Nanobody variants against a mosquito odorant-binding protein

The surface covered by this nanobody lay across several helices and adjoining loops of general odorant-binding protein 68-like from Uranotaenia lowii. It mixed aromatic and aliphatic side chains with many charged ones. All structures and binding effects described here were computed, and none was measured.

Target sequence: MLTNVVLSLLPLVVLANEKECINLRDYVNEDEKCCSMPLGLPEESFGACVKSAEQQVPDKNMDSLLDCAYECYFKGLGIVTGTTVQMDKIKKYMEKLEGNARILNILAWEACDQSKSTLLKAVKWQTHKCNTFPRKMQDCVELVIDRNCPPNHFDDKREICRKLRSGLPPCYATDQNRS

Starting nanobody: QVQLVESGGALVQPGGSLRLSCAASGFTDSIIAMRWYRQAPGKEREWVAAIDPFRGTTTYEDSVKGRFTISRDDARNTVYLQMNSLKPEDTAVYYCAAVSLGFGRRTGGYGQRRHWGQGTQVTVSS

Predicted starting complex, target first:
């Protein structure tokens, strides 16, 4: 069931980085998750990585902060280092999940790992404090999950969620409404 | 335990001023935004103003620009909303929200967790 959906989403991942996106400033009250299914990764170390990243980003650039936080977090979990994705370790984390949550998370990571050459082309080299690939992998995984979320776990009452399910990613962050 | 405590709501005449305060405590995640919202009777809650504690940048909803000012005391983890030239249409319960950077599904939206205060009533009437 999910295999055909995952394969059909690979072109949409490419489109997410090209032209059309969802401006989150239009949805300042809607920053909750659209899919209620758990992600399977241990969350407790992320806060420490954010605090560490704050010390590395003296110019207070939010995109650098997130790049550094996710690099720290995924490296600490042993699931992404540089551009290398450790699918065996990811699958081990997903063993805590049941049913559709496990299946969807694994397929999302596999699809995004298979698309990483495209994700890397979409990431322009620029002055980054940290590697942006871990953050881009997380964005890809969340898009696949939102698009394939079972109806009983998906909040289709909100316009932002319906747009994300259709395959439109959030725009590259600006700080006007998010700060 | 995370707490946001608003204060400063009052009854005021049109043209008057109020200063709202929001004290944040108990956060283990990094706070990446502090925001003010308001909810008038019978209406949906709407965004009013935001500050990024990390950058110190501020943004405002169009109807309050030039009248309201958001600011932060970093040492006290407290955010203020200075409201000047108040109008009857500013009557609402004002809510403080903190946005922390927790592990989330979307990093284009900054992977946020949102926390709400209990609200403080502002009434503008002659």
């Amino acid at each position: 069931m999910l295999t055909n959906v995952v394969l059909s989403l690979l072109p949409l991942v490419v489109l997410a980085n090209e032209k059309e996106c969802i401006n989150l400033r239009d949805y300042v009250n809607e920053d909750e998750k659209c899919c209620s299914m758990p992600l399977g990764l241990p969350e407790e170390s992320f806060g420490a990585c954010v605090k560490s990243a704050e010390q590395q980003v003296p110019d207070k650039n939010m995109d650098s902060l997130l790049d550094c936080a996710y690099e720290c977090y995924f490296k600490g979990l042993g699931i992404v280092t540089g551009t290398t994705v450790q699918m065996d370790k990811i699958k081990k984390y997903m063993e805590k999940l049941e049913g559709n949550a496990r299946i969807l998370n694994i397929l999302a990571w596999e699809a995004c790992d298979q698309s990483k050459s495209t994700l890397l082309k979409a990431v322009k080299w620029q002055t980054h404090k940290c590697n942006t690939f871990p953050r881009k992998m997380q964005d890809c995984v969340e898009l696949v999950i939102d698009r394939n979320c079972p109806p009983n776990h998906f909040d289709d009452k909100r316009e932002i969620c319906r747009k994300l399910r259709s395959g439109l990613p959030p725009c590259y962050a600006t700080d006007q409404n998010r700060s | 335990q995370v707490q946001l405590v608003e204060s400063g709501g009052a009854l005021v005449q049109p043209g008057g001023s109020l200063r709202l305060s929001c004290a944040a405590s108990g956060f283990t995640d990094s706070i990446i935004a502090m925001r003010w919202y308001r909810q008038a009777p019978g209406k949906e809650r709407e965004w009013v103003a935001a500050i990024d504690p990390f950058r110190g940048t501020t943004t405002y909803e169009d109807s309050v620009k030039g009248r309201f000012t958001i600011s932060r005391d970093d040492a006290r983890n407290t955010v203020y909303l200075q409201m000047n030239s108040l109008k009857p249409e500013d009557t609402a319960v004002y809510y403080c929200a903190a946005v922390s950077l927790g592990f989330g599904r979307r990093t284009g939206g900054y992977g946020q967790r949102r926390h709400w205060g209990q609200g403080t009533q502002v009434t503008v009437s002659s």

Residues are numbered sequentially along each chain, without an antibody scheme. Every mutation was in the binder, and each design was compared with its parent, the best design up to that point. The first parent was the starting nanobody, which could not be placed reliably on the target.

The first design carried F54M in CDR2, exchanging an aromatic ring with no assignable contacts for a flexible thioether. Basically, the mutation pushed predicted binding downward, and it was dropped. The mutant had no reliable pose either, so contacts could not explain the loss.

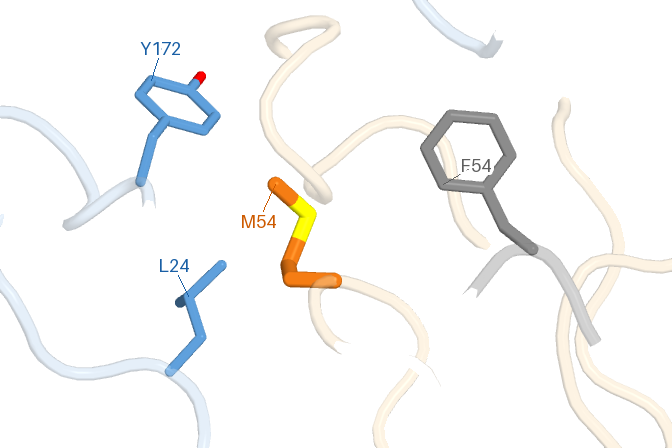
F54M near target L24 and Y172, with the parent laid onto the new pose, the old side chain gray, the new one orange and target residues blue. Only one of the repeated predictions is pictured each time, with dashes for its possible hydrogen bonds; the text follows the consensus of the predictions, so the two can differ.

F54W put a larger ring at the same unplaced position. In this binder, it did not appreciably alter predicted binding, and F54 stayed. The tryptophan lay against target E54, V57, K60, N61, M62 and L65, with a backbone hydrogen bond to K60, but these contacts brought no evident advantage.

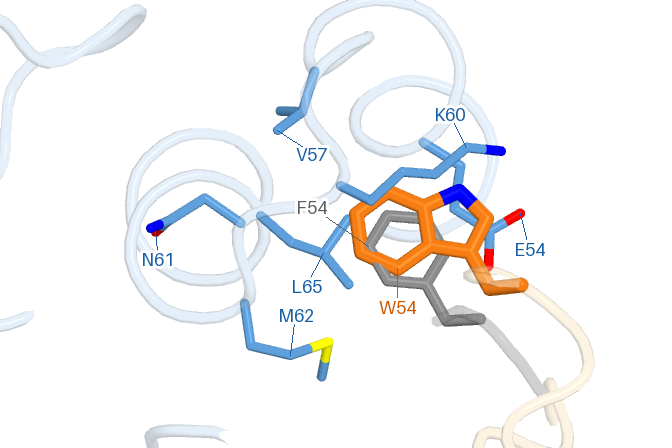
F54W with target E54, V57, K60, N61, M62 and L65.

R105Y replaced a CDR3 arginine, whose partners were also undefined, with a neutral aromatic. For modelled binding to the target, the change was inconsequential, and it was not kept. The tyrosine rested against target K33, apparently to little effect.

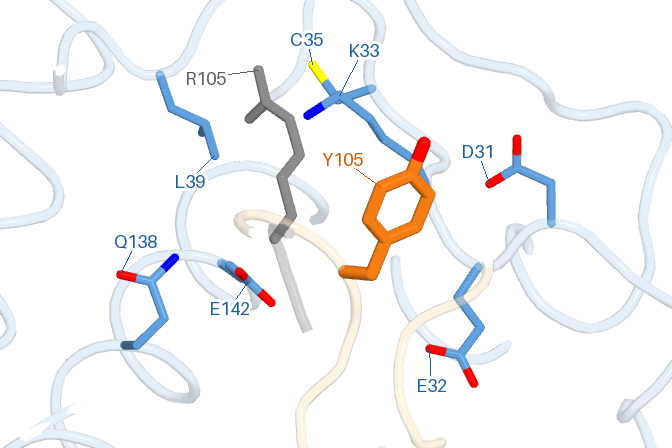
R105Y among target residues including D31, E32, K33 and Q138.

The next design combined R106S, T107I and R114I in CDR3, removing two positive charges and adding hydrophobic bulk at positions with no established contacts. Together they moved predicted binding essentially nowhere, and the parent stood. The pose remained uncertain, leaving nothing structural to interpret.

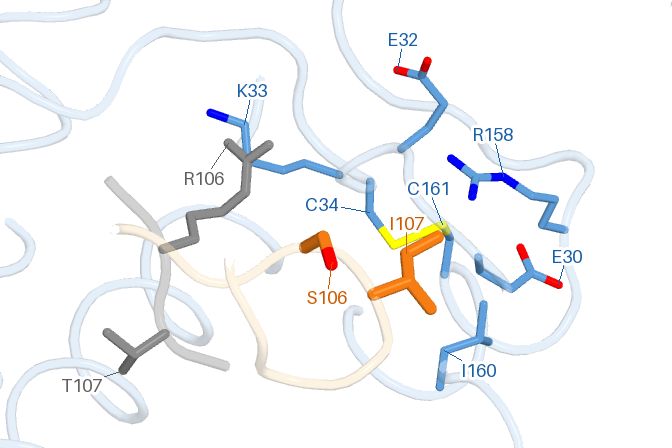
T107I and R106S near target E30, E32, K33, R158 and I160, with the parent laid onto the new pose.

S30Y exchanged a small CDR1 serine, again without assignable partners, for tyrosine. In this binder, the mutation boosted predicted binding, and the design became the parent. Y30 packed against target V50 and E54 and hydrogen-bonded to E54. Tyrosine probably suited this helical patch because its ring could cover nonpolar surface while its hydroxyl could reach a carboxylate.

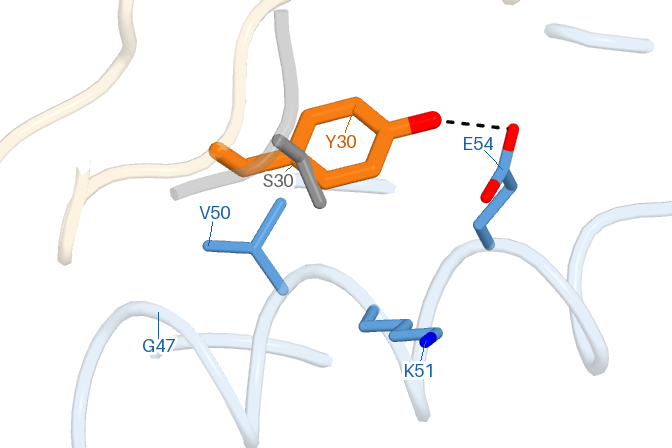
S30Y with target G47, V50, K51 and E54.

G108I added a branched side chain to a CDR3 glycine that had no consistent contact with the target. For predicted binding, this made no real difference, and the parent was retained. The pose shifted, yet the isoleucine only grazed target L24 and L164, presumably burying too little surface to matter.

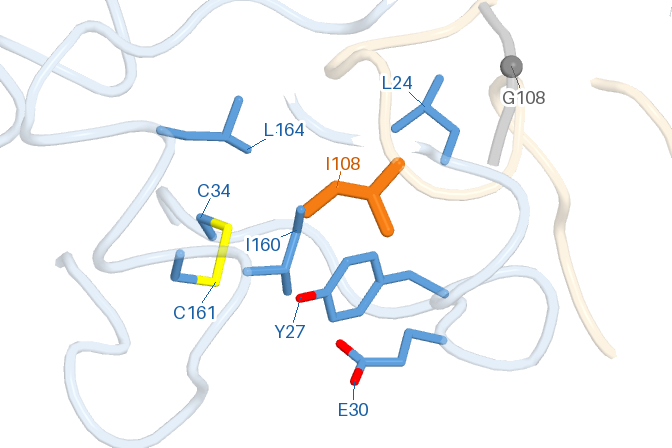
G108I near target L24, Y27, I160 and L164, with the parent laid onto the new pose.

Y30D put aspartate in place of the tyrosine lying on target V50 and E54. It pushed computed binding sharply downward and was discarded. No dependable pose remained. The likely cost was twofold: the ring's packing was gone, and a negative charge would have faced target E54.

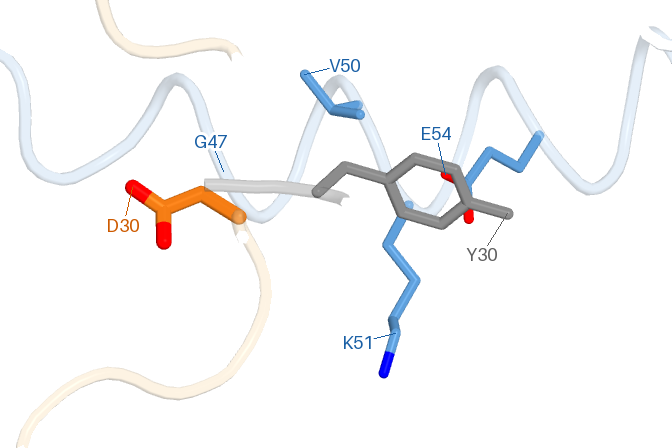
Y30D with target G47, V50, K51 and E54.

G109Y enlarged a CDR3 glycine that just brushed target L24. In this binder, it left predicted binding about the same, so the glycine stayed. The tyrosine packed against L24, and binder R55 gained contact with target K60. Why the extra packing did not pay was unclear.

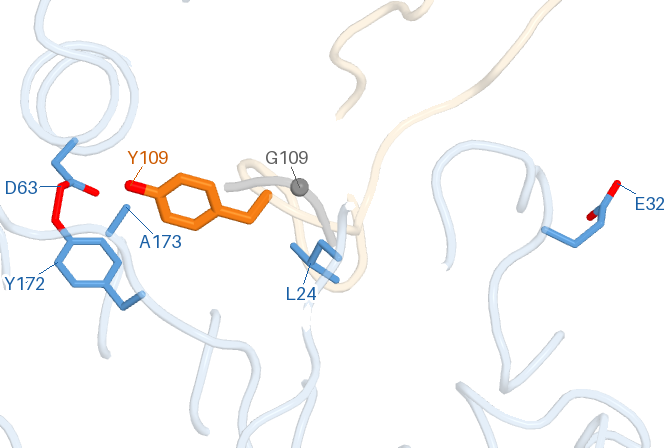
G109Y with target L24, E32, D63, Y172 and A173.

F103D placed an acid in CDR3 where phenylalanine had nestled among target L39, L41, E43, F46, Y70, Y73, F74 and Q138. For predicted binding to the target, it was very harmful, and it was rejected. The nanobody could no longer be placed with confidence. This largely hydrophobic pocket probably offered a short carboxylate little compensation for shedding its water.

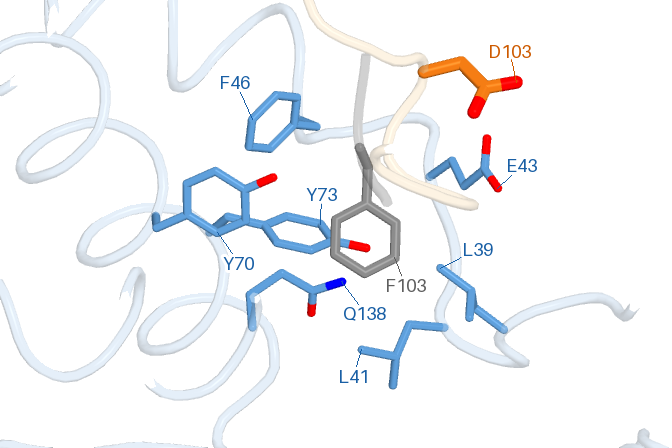
F103D laid onto the parent's pose, among target residues including L39, L41, F46, Y70 and Y73.

L101Y swapped the CDR3 leucine touching target V50 and L66 for an aromatic. Basically, this drove modelled binding far downward, and leucine was retained. With the pose now uncertain, I could only infer that a longer, stiffer side chain with a polar tip fitted poorly against those aliphatic residues.

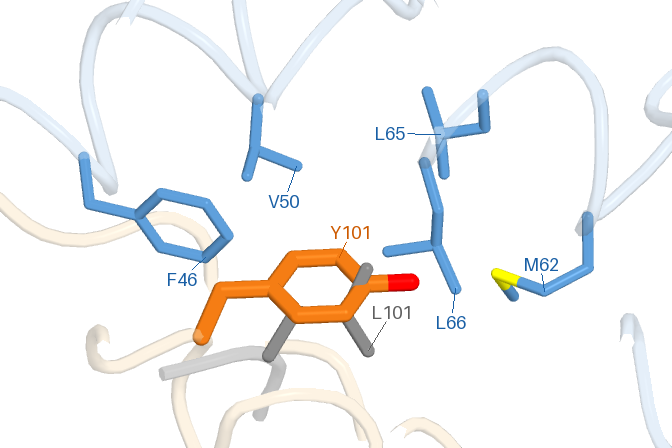
L101Y with target F46, V50, M62, L65 and L66.

Y30S, R106Y and Y110G came together. In the parent, Y30 lay on target V50 and E54, while in CDR3, R106 touched target E142 and L143 and formed a salt bridge with D146, and Y110 leaned on target L24. In this binder, the combination reduced predicted binding and was set aside. It gave no reliable pose. Losing either ring or the salt bridge could have contributed, and their effects could not be separated.

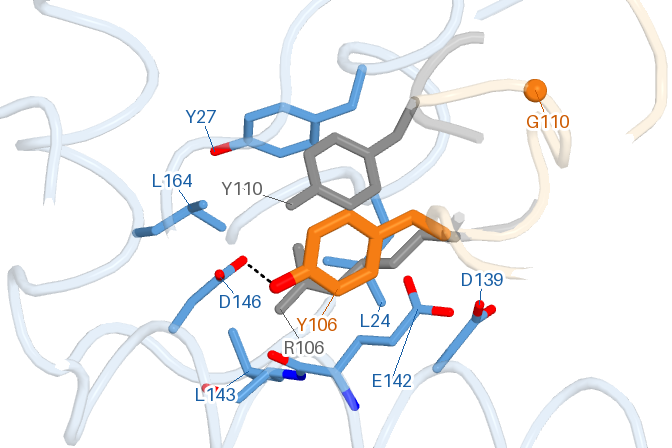
R106Y and Y110G with target residues including L24, E142, L143 and D146.

G104R introduced a long cationic side chain at a CDR3 glycine in light contact with target L39, Y70, Q138 and E142. For computed binding, the mutation was harmful, and it was not kept. The pose became uncertain, perhaps because there was little room beside binder F103.

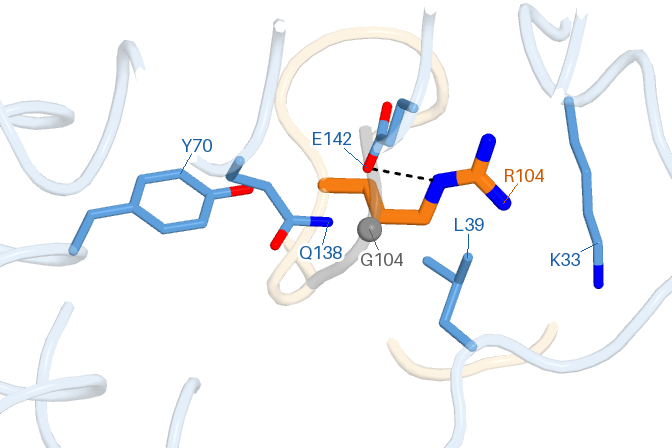
G104R with target K33, L39, Y70, Q138 and E142.

G104Y put an uncharged ring at that same lightly contacting position. It pushed predicted binding downward, so glycine remained. Again no trustworthy pose emerged, suggesting that bulk or lost backbone freedom mattered more than charge.

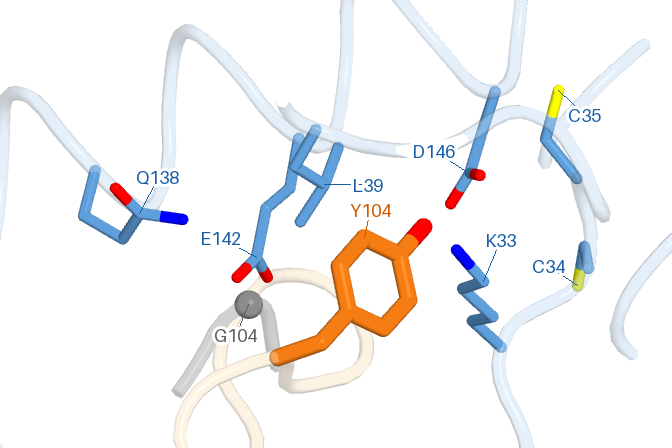
G104Y with target residues including K33, L39, Q138 and E142.

Another design combined G102S, G108I and R114I in CDR3. G102 had skimmed target F46 and Y70, G108 had lacked a steady partner, and R114 had hydrogen-bonded to the backbone of target V28. In this binder, the set greatly boosted predicted binding, and all three mutations passed into the new parent.

S102 still only skimmed the same residues, but I108 packed against target L164, P169 and P170, and I114 against target N29. Elsewhere, binder Y37 in the framework met target N29, binder R55 formed a salt bridge with target D175, and binder G104 made a backbone hydrogen bond to target K33, while binder L101 lost target L66. Isoleucine seemed well matched to the leucine and proline patch. However, G108I alone had been neutral, as had an earlier combination containing R114I, so no single mutation could take the credit. They may have reseated the loop together.

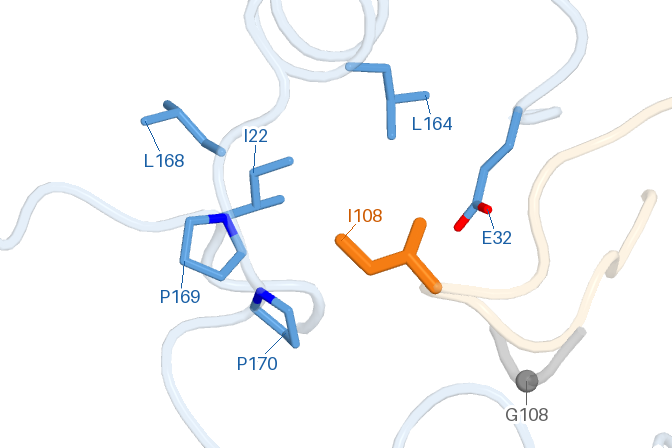
G108I near target L164, L168, P169 and P170, with the previous parent laid onto the new pose.

Y30S was then made alone, removing a tyrosine that now covered target V50, K51 and E54 and still hydrogen-bonded to E54. For predicted binding to the target, it was severely harmful, and Y30 stayed. Serine scarcely reached target G47 and V50. Binder L101 gained target L65 and L66, and binder R106 bridged to target D146, but binder R55, R105 and R113 lost contacts with target D175, Q138 and D31, respectively. The tyrosine therefore seemed to help position the wider interface.

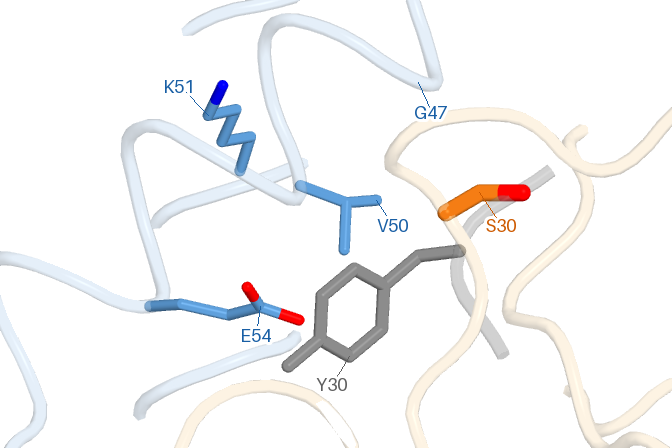
Y30S with target G47, V50, K51 and E54.

G104E added an acid to the glycine whose backbone bonded to target K33. It sent modelled binding steeply downward and was dropped. The glutamate formed a salt bridge with K33 but sat near the like charge of target E43, and binder F103 lost its packing against target Y70, F74 and Q138. New contacts from binder R35, R105 and R106 to target R178, E142 and E32, respectively, did not compensate. As with arginine and tyrosine, a large side chain here probably disturbed the neighbouring phenylalanine.

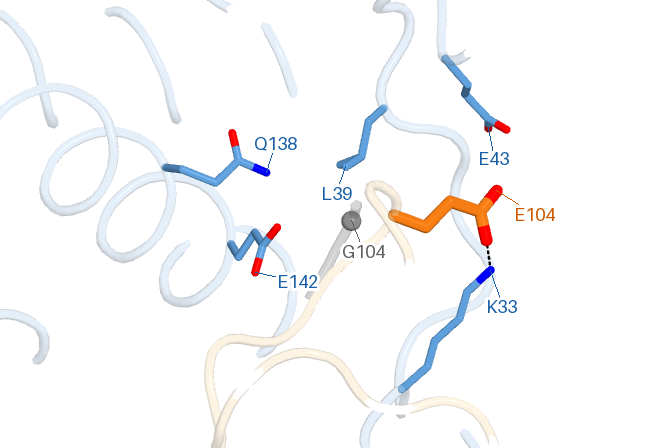
G104E with target K33, L39, E43, Q138 and E142.

P53I replaced a CDR2 proline that had no persistent target contact. In this binder, it boosted predicted binding and was carried forward. Isoleucine had no steady partner either, so contacts did not explain the gain. Releasing proline's backbone constraint may have helped the adjacent binder residues settle.

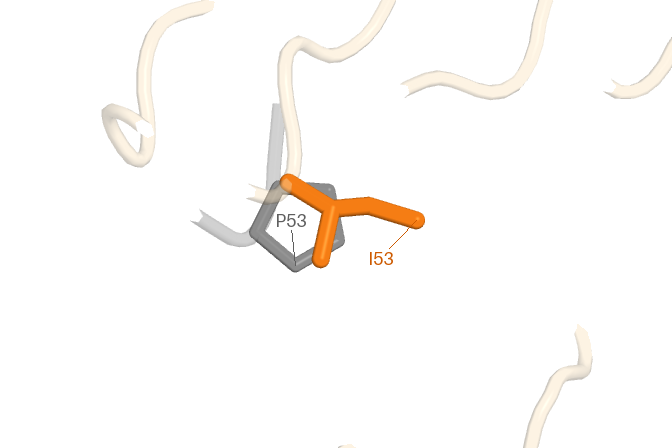
P53I, with no target residue close enough to be drawn.

That design was the best overall, carrying S30Y, P53I, G102S, G108I and R114I. Its predicted binding was far better than that of the starting nanobody, and its interface was modelled with confidence.

Final nanobody: QVQLVESGGALVQPGGSLRLSCAASGFTDYIIAMRWYRQAPGKEREWVAAIDIFRGTTTYEDSVKGRFTISRDDARNTVYLQMNSLKPEDTAVYYCAAVSLSFGRRTIGYGQRIHWGQGTQVTVSS

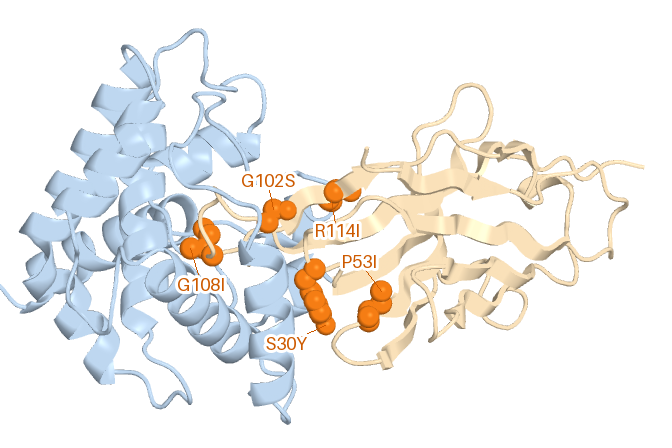
The final complex, with the target pale blue, the binder pale orange and side chains that differ from the start as orange spheres.

For this target, the predictions favored two aromatic anchors on the binder: tyrosine at 30 against target V50, K51 and E54, and phenylalanine at 103 in the pocket around target F46, Y70, Y73 and F74. Beside the latter, they preferred leucine at 101 and glycine at 104. They also favored isoleucine at 53, an aromatic over methionine at 54, and S102, I108 and I114 as a set. In the final model, binder R55 and R105 paired with target D175 and D31, binder T107 hydrogen-bonded to target R135 and D139, and binder Y110 packed around target M62 and L66, although none was tested singly in that setting. The changes to avoid, on these predictions, were serine or aspartate at 30, an acid at 103, tyrosine at 101 and a large side chain at 104, even one that gained a salt bridge.